Substitutions in a nanobody designed against FliW

The starting design is a 115-residue nanobody that rests all three of its binding loops on a mostly loop-built surface of FliW, a flagellar assembly factor from Clostridium beijerinckii. Every structure and outcome described here is computed, not measured.

Target sequence: MKFISKVHGEITYDEKNIIIFNKGILGFDELKRFILIELEEYEPFKLLHSLEDDGVGLIVTSPYDFFEDYELKLSEDIINNLKIEMPKDVMVITTITLNSEAKKITTNLQGPIIINISNNLGEQIILDNSKYKIKQPLIGE

Starting nanobody: QLQLVESGGGLVQAGGSMRLSCAASRNLASGGMGWHRQAPGKQRELVAKIIIVVITYADSVKGRFTISRDNTKNTVYLQMNSLKVEDTAVYYCAAFDLETLETYWGQGTQVTVSS

The two are predicted to dock like this:
């Protein structure tokens, strides 16, 4: 399968790897179908790209690669919505906001994206914990 | 357009040290820089890279090579210690733009390690 990203050019994907976001992603409520692309040479960063809007691609990463104390508790609603059966089903990613100044590059720790890797259902949630920032710098002070 | 200017390189005896430098013509804070190398008859391979703050080394150079970055000069450095004959190769500076996913290559500099 192939599609043309406005920013990243031609992207090849396997149809079985499509991730369904029934509620969309924050700011893109109408976009339901995404793919998560490993970026060789750019580890640990990945590309989460819409299959419905060729201009919507989000740089994402695992928050645990930068914040080892990061933790979240999934509500029963999220567990039911994503049909999560085991902890190993769960992948957690956060979006990256790029900046020309490295110290201003941030990730959204308050709004992680949860993916059940066994069935490719995803949902972005909003954490109640006030210590987690929407604009958390990747580079500590 | 991005230009990469490599410097350093040359001939060194086994066990010796050498430092490579590569300056980018513009800021790549939302990306990275690094080095790959290609020995005669071999495929180009990663040596070391920095993407934002994440450093990656090839297993063959861990503990001997150190990559570092000076953001005020848009420059990346590769300190190569305990050089071996197997390190002989053309070393290419690379730059990685995380916004466009474009990769840029320098023209390469020869490093020759004699026994």
């Amino acid at each position: 399968m192939k599609f043309i990203s406005k920013v990243h050019g031609e992207i090849t994907y396997d149809e079985k790897n499509i991730i369904i976001f029934n509620k969309g992603i924050l700011g893109f409520d109408e976009l339901k179908r995404f793919i998560l692309i490993e970026l060789e040479e750019y580890e640990p960063f990945k590309l989460l790209h819409s299959l419905e809007d060729d201009g919507v691609g989000l740089i994402v990463t695992s928050p645990y690669d930068f914040f080892e104390d990061y933790e979240l508790k999934l509500s029963e609603d999220i567990i039911n919505n994503l049909k999560i059966e085991m902890p190993k089903d769960v992948m957690v990613i956060t979006t990256i906001t790029l900046n020309s100044e490295a110290k201003k590059i941030t990730t959204n720790l308050q709004g992680p994206i949860i993916i059940n890797i066994s069935n490719n259902l995803g949902e972005q949630i909003i954490l109640d914990n006030s210590k987690y920032k929407i604009k958390q710098p990747l580079i500590g002070e | 357009q991005l230009q990469l200017v490599e410097s350093g390189g040359g001939l060194v005896q086994a066990g010796g040290s050498m430092r490579l430098s590569c300056a980018a013509s513009r800021n790549l804070a939302s990306g990275g820089m690094g080095w790959h190398r290609q020995a005669p008859g071999k495929q180009r391979e990663l040596v070391a890279k920095i993407i934002i703050v994440v450093i990656t080394y090839a297993d063959s150079v861990k503990g001997r090579f150190t990559i570092s970055r000076d953001n005020t000069k848009n420059t990346v450095y590769l300190q190569m210690n305990s050089l071996k004959v197997e390190d002989t190769a053309v070393y290419y500076c690379a730059a990685f733009d995380l916004e466009t996913l474009e990769t840029y290559w320098g023209q390469g500099t020869q490093v020759t390690v004699s026994s």

Residues are numbered sequentially along each chain, without an antibody numbering scheme. The nanobody's CDR1 lies along target residues L98 to A102. CDR2 sets hydrophobic side chains against target P44, F45, F66, I105 and I139, with a lysine beside target E41 and E43. CDR3 gathers around target Y42. Each mutant is made from, and compared with, the best design so far, called the reference. Substitutions are always in the binder.

K49Y replaces the lysine that forms salt bridges with target E41 and E43 and hydrogen-bonds to the E41 backbone. Predicted affinity falls. The tyrosine leans on target Y42 but makes none of those polar links, suggesting that this acidic patch is better served by a positive charge.

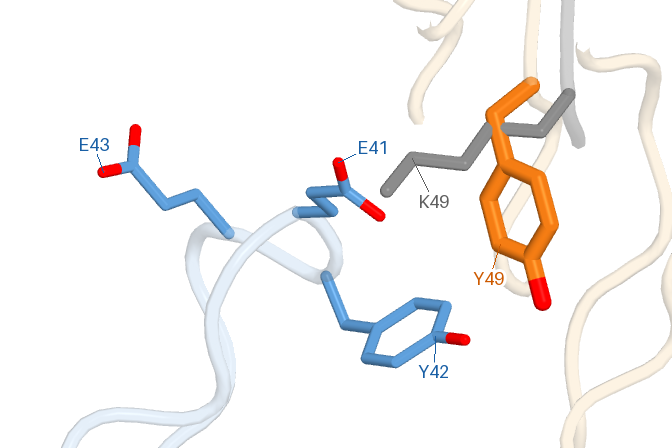
K49Y beside target E41, Y42 and E43, with the old side chain in gray, the new one in orange and target residues in blue. Throughout, dashed lines are the polar contacts of just the one model drawn; the text counts only contacts that most of the models share.

F96Y adds a hydroxyl to a CDR3 ring that lies against target E41 and Y42. The modelled interaction gets slightly stronger, and this mutant becomes the reference. The ring keeps the same partners, so the contacts do not explain the small gain.

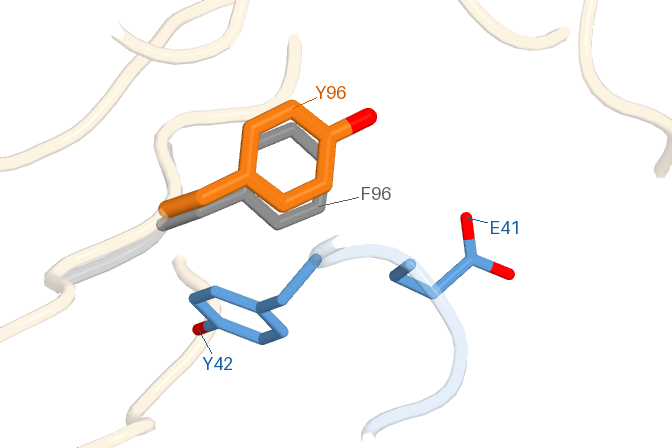
F96Y with target E41 and Y42.

In CDR1, A29Q lengthens an alanine that touches target S100, E101 and A102. The substitution is predicted to be neutral and is not kept. Glutamine contacts target A102 and hydrogen-bonds to its backbone, but binder S30 loses its bond to the target N99 backbone, so gain and loss may cancel.

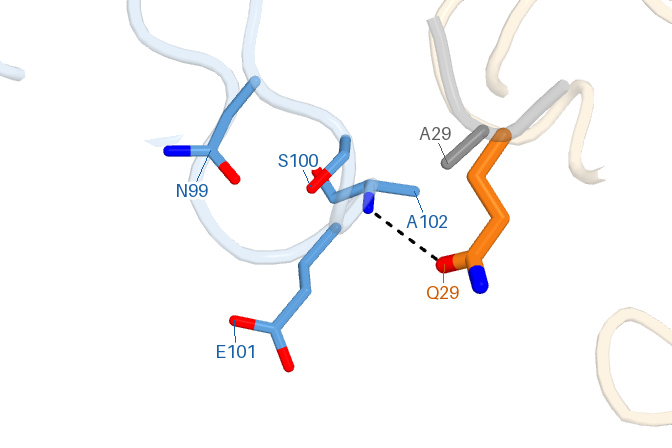
A29Q alongside target N99 to A102.

I51Y and L101I are made together. Binder I51 touches target F45, while binder L101 nestles among target H8, L39 and Y42. Predicted affinity drops sharply. The mutant cannot be placed reliably on FliW, leaving no contacts to interpret and no way to tell which substitution is responsible.

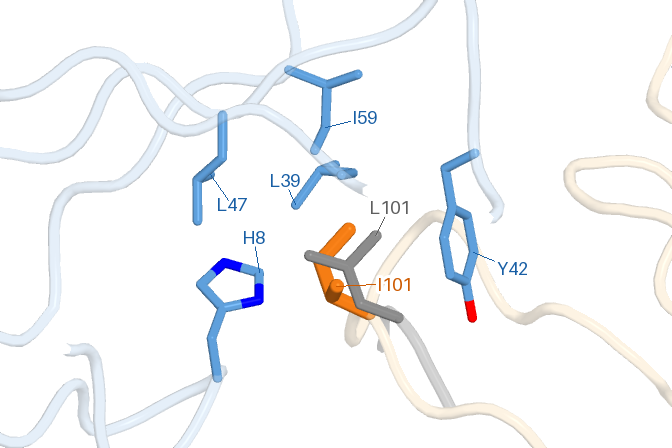
L101I with target H8, L39, Y42, L47 and I59.

E99R reverses the charge of a CDR3 residue that rests on target L98. Predicted affinity is essentially unchanged, and the reference stays. Arginine keeps that contact, and neither side chain forms a salt bridge with the target, which may be why the sign of the charge matters little.

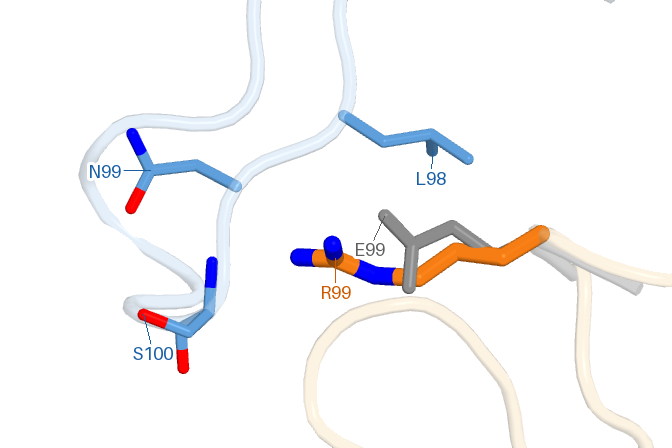
E99R near target L98, N99 and S100.

E99F puts an aromatic ring in place of the same glutamate beside target L98. This is expected to reduce affinity. The ring reaches target L98 and N99, but binder N27 loses its hydrogen bond to the target S100 backbone. A hydrophobic group here may disturb the way CDR1 meets this loop.

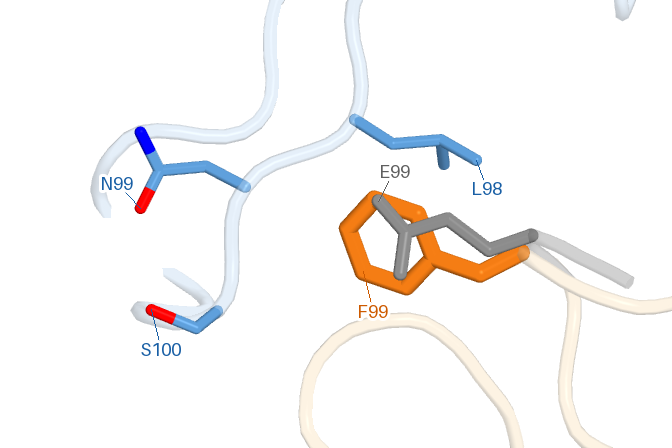
E99F near target L98, N99 and S100.

A29F introduces a ring where alanine fits against target S100, E101 and A102. The modelled interaction gets much weaker. Phenylalanine touches only A102, and binder N27 and S30 both lose their hydrogen bonds to the target backbone. The rigid ring probably keeps CDR1 from settling against the loop.

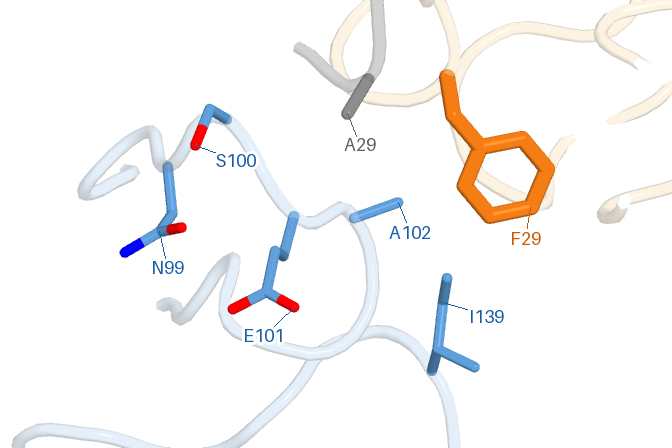
A29F with target N99 to A102 and I139.

E99L trades the glutamate next to target L98 for an aliphatic side chain. Predicted affinity decreases. The two leucines touch, yet the bond from binder N27 to target S100 disappears, as it does with E99F. Matching a hydrophobic neighbour seems not to repay that loss.

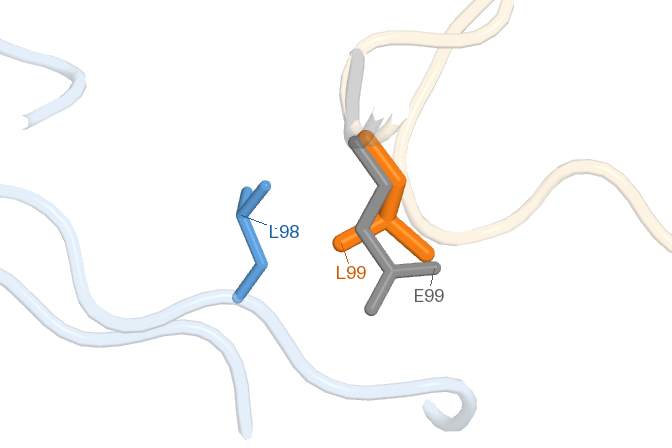
E99L next to target L98.

Y96R exchanges the ring lying on target E41 and Y42 for a flexible, positive side chain. It is predicted to be deleterious. Arginine keeps both partners and adds a backbone hydrogen bond to Y42, but binder L101 no longer lies against Y42 and binder S30 loses its bond to target N99. A ring may support the surrounding interface better.

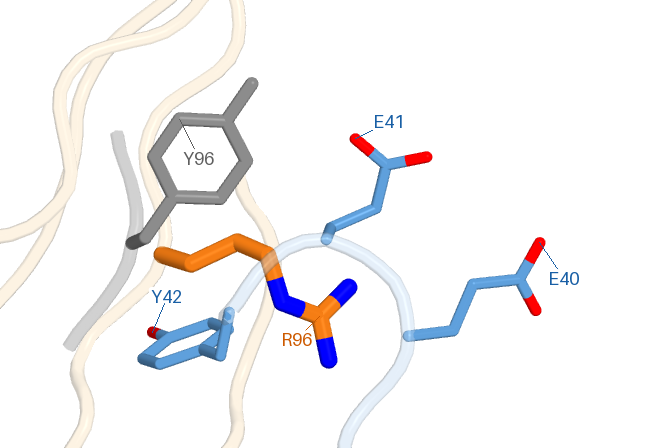
Y96R with target E40, E41 and Y42.

A29W places the largest side chain where alanine meets target S100, E101 and A102. Predicted affinity falls. Tryptophan finds no stable partner, and binder S30 loses its hold on target L98 and N99. As with phenylalanine, aromatic bulk appears to fit poorly here.

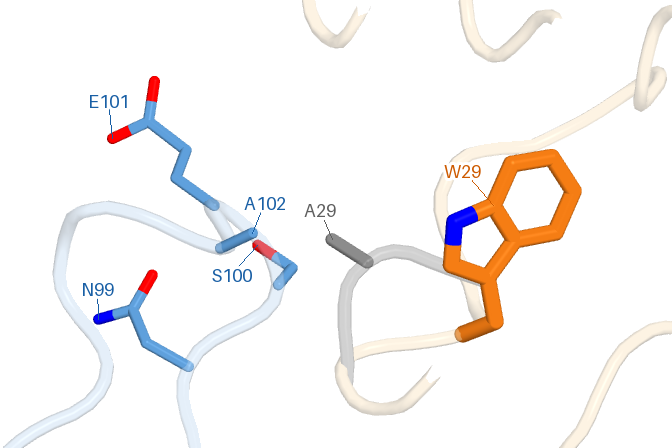
A29W alongside target N99 to A102.

V53Y and T103Y replace a valine touching target F66 and I139 and a threonine that hydrogen-bonds to target Y42. Together they are expected to reduce affinity. Binder Y53 additionally reaches target L138 and bonds to its backbone, while binder Y103 lies on target E41 and Y42 without the threonine's hydrogen bond. Binder L98 also parts from target L98. These losses may outweigh the gains, though neither substitution is tested alone.

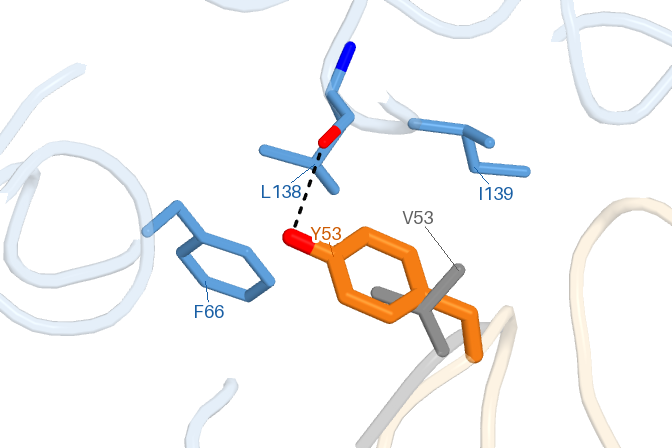
V53Y with target F66, L138 and I139.

I52V and V53G trim CDR2, where the isoleucine contacts target F45, I105 and I139 and the valine contacts target F66 and I139. Predicted affinity holds about level, and the pair is not adopted. Binder V52 retains the isoleucine's partners and adds target L138, while the glycine only grazes target I139. This part of CDR2 seems to tolerate smaller side chains.

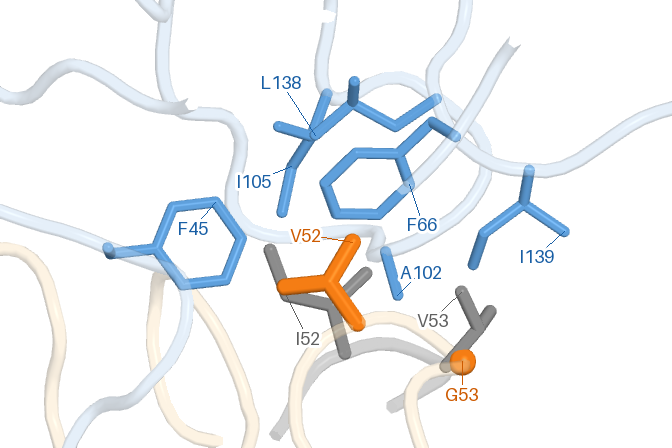
I52V and V53G among target F45, F66, I105, L138 and I139.

Y96F with E99M removes the hydroxyl from the ring on target E41 and Y42 and replaces the glutamate on target L98. The modelled interaction gets weaker. Both positions keep their partners, but binder K49 loses its salt bridge to target E43. The result fits the other hydrophobic substitutions at binder position 99, although the missing hydroxyl may contribute.

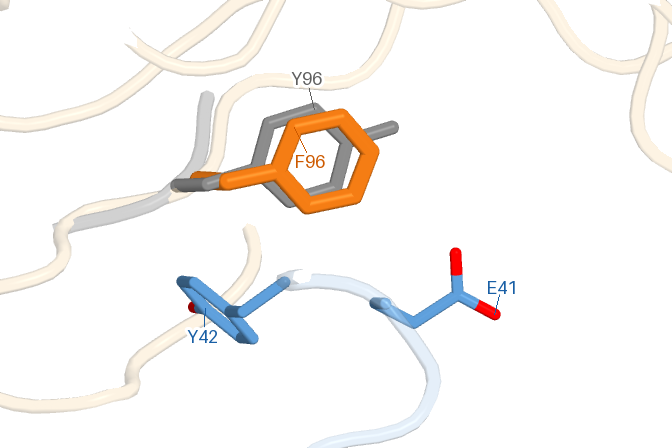
Y96F with target E41 and Y42.

A29Q and E99R, each seen singly above, now jointly replace the alanine against target S100 to A102 and the glutamate against target L98. Predicted affinity rises slightly, and both join F96Y in the reference. Glutamine again bonds to the target A102 backbone, this time without costing binder S30 its hydrogen bond, which may explain the gain. Arginine only brushes target V7, H8 and L98. Since each is neutral alone, the benefit appears to belong to the pair.

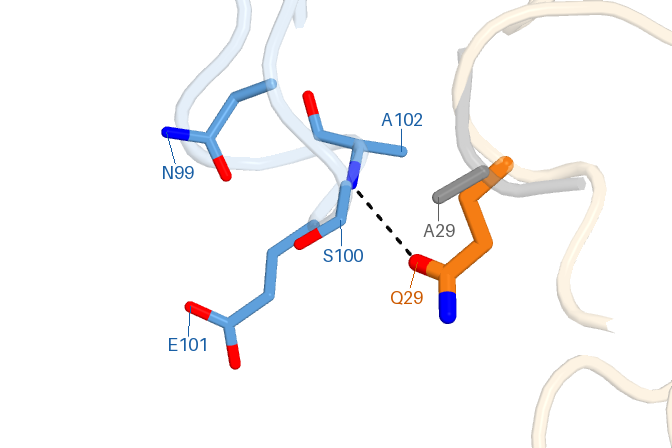
A29Q with target N99, S100, E101 and A102.

Y96F alone restores the original ring against target E41 and Y42 in this new background. It is predicted to be neutral, so tyrosine stays. Phenylalanine touches the same residues, suggesting that the ring matters more than its hydroxyl, whose benefit is marginal and depends on context.

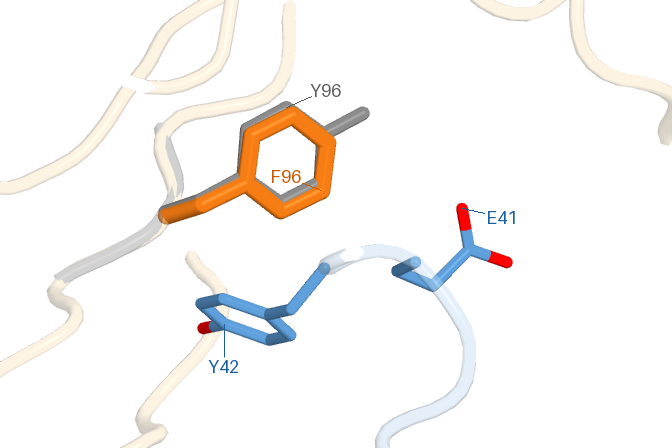
Y96F beside target E41 and Y42.

N27H and R99Y replace the asparagine bonded to the target S100 backbone and the arginine skimming target V7, H8 and L98. Predicted affinity decreases greatly. Histidine hardly reaches S100, tyrosine settles on target L98, and binder Q29 loses its bond to target A102. A loosened CDR1 is a plausible cause, but the effects of the two substitutions cannot be separated.

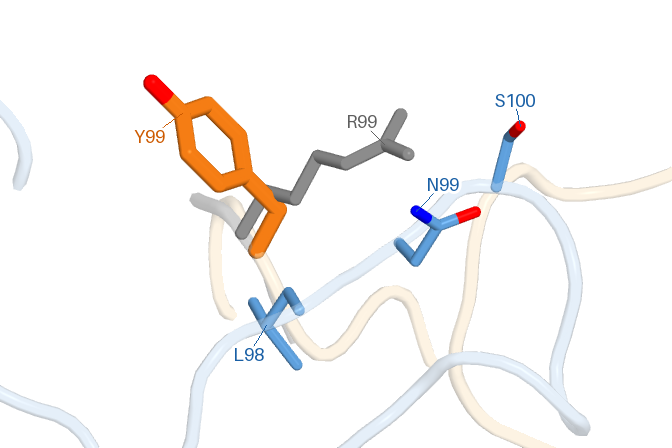
R99Y near target L98, N99 and S100.

D97V changes a CDR3 aspartate whose backbone hydrogen-bonds to target Y42. The substitution is predicted to be deleterious. Valine makes only glancing contact with Y42, and that bond is gone. Its branched side chain may alter the loop's shape, which is one way a substitution can break a bond made by the backbone.

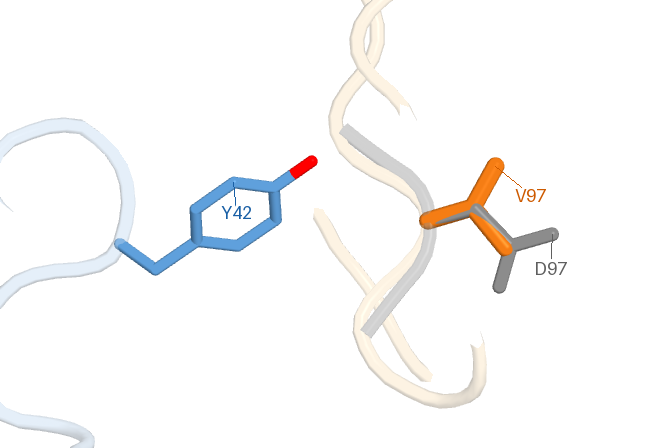
D97V next to target Y42.

V54Y enlarges a CDR2 valine that sits against target P44 and F66. Predicted affinity increases, and the substitution enters the reference. Tyrosine keeps both partners and extends to target D65, while binder I51 gains contact with target Y42. Proline and phenylalanine both pair well with aromatic rings, and tyrosine probably covers this patch more fully than valine can.

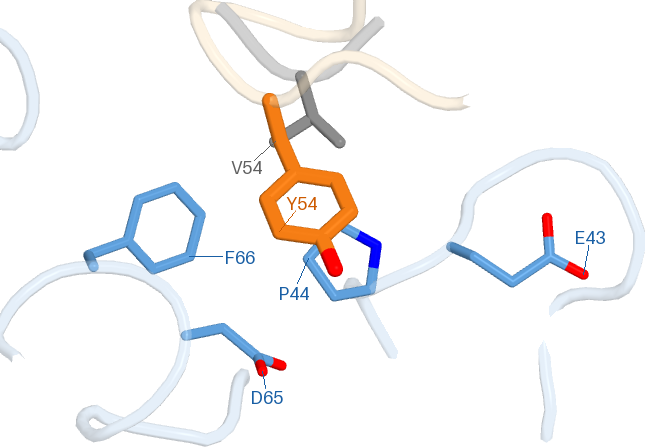
V54Y with target E43, P44, D65 and F66.

T100P puts proline in place of a CDR3 threonine that lightly touches target H8. The modelled interaction gets weaker. Proline only skims target H8 and G9, and in CDR1, binder N27 and Q29 lose their hydrogen bonds to the target backbone. Stiffening CDR3 may shift how the whole nanobody sits.

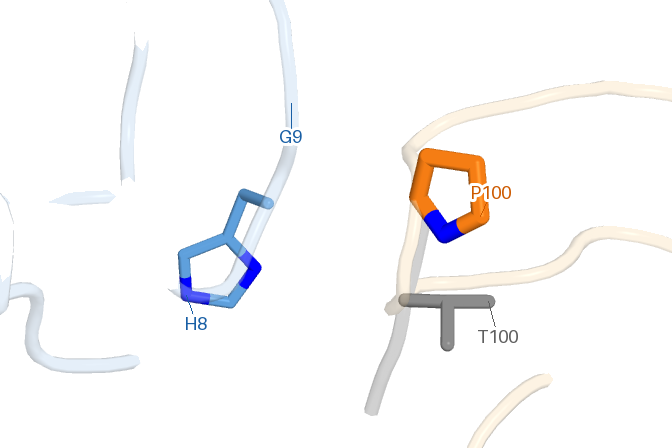
T100P near target H8 and G9.

The best design overall carries A29Q, V54Y, F96Y and E99R. Its predicted affinity is far higher than that of the starting nanobody, though the interface is modelled with only moderate confidence.

Final nanobody: QLQLVESGGGLVQAGGSMRLSCAASRNLQSGGMGWHRQAPGKQRELVAKIIIVYITYADSVKGRFTISRDNTKNTVYLQMNSLKVEDTAVYYCAAYDLRTLETYWGQGTQVTVSS

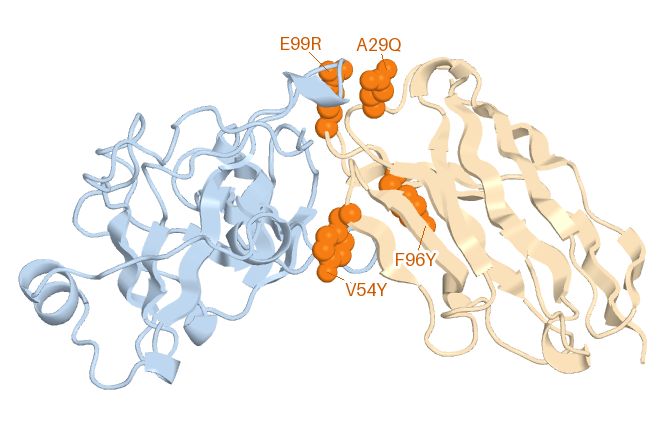
The final complex, with FliW in pale blue, the nanobody in pale orange and the side chains changed by A29Q, V54Y, F96Y and E99R as orange spheres.

The predictions favor a binder that surrounds target Y42. CDR3 does this with an aromatic ring at position 96, leucines at 98 and 101, and hydrogen bonds from T103 and the backbone of residues 97, 101 and 102. In CDR2, they favor lysine at 49 facing target E41 and E43, and aliphatic side chains at 51 and 52 over target F45, with some freedom to shrink binder positions 52 and 53 together. Tyrosine at binder position 54, spanning target P44, D65 and F66, gives the clearest single gain.

Along target N99 to A102, the models favor hydrogen bonds to the backbone from binder N27, Q29 and S30, accompanied by a charged residue at binder position 99, with a slight edge for arginine paired with Q29. They argue against aromatic bulk at binder position 29, hydrophobic side chains at 99, tyrosine at 49, arginine at 96, valine at 97 and proline at 100. On this surface, a larger side chain looks most useful where it adds contact while leaving the existing hydrogen bonds intact.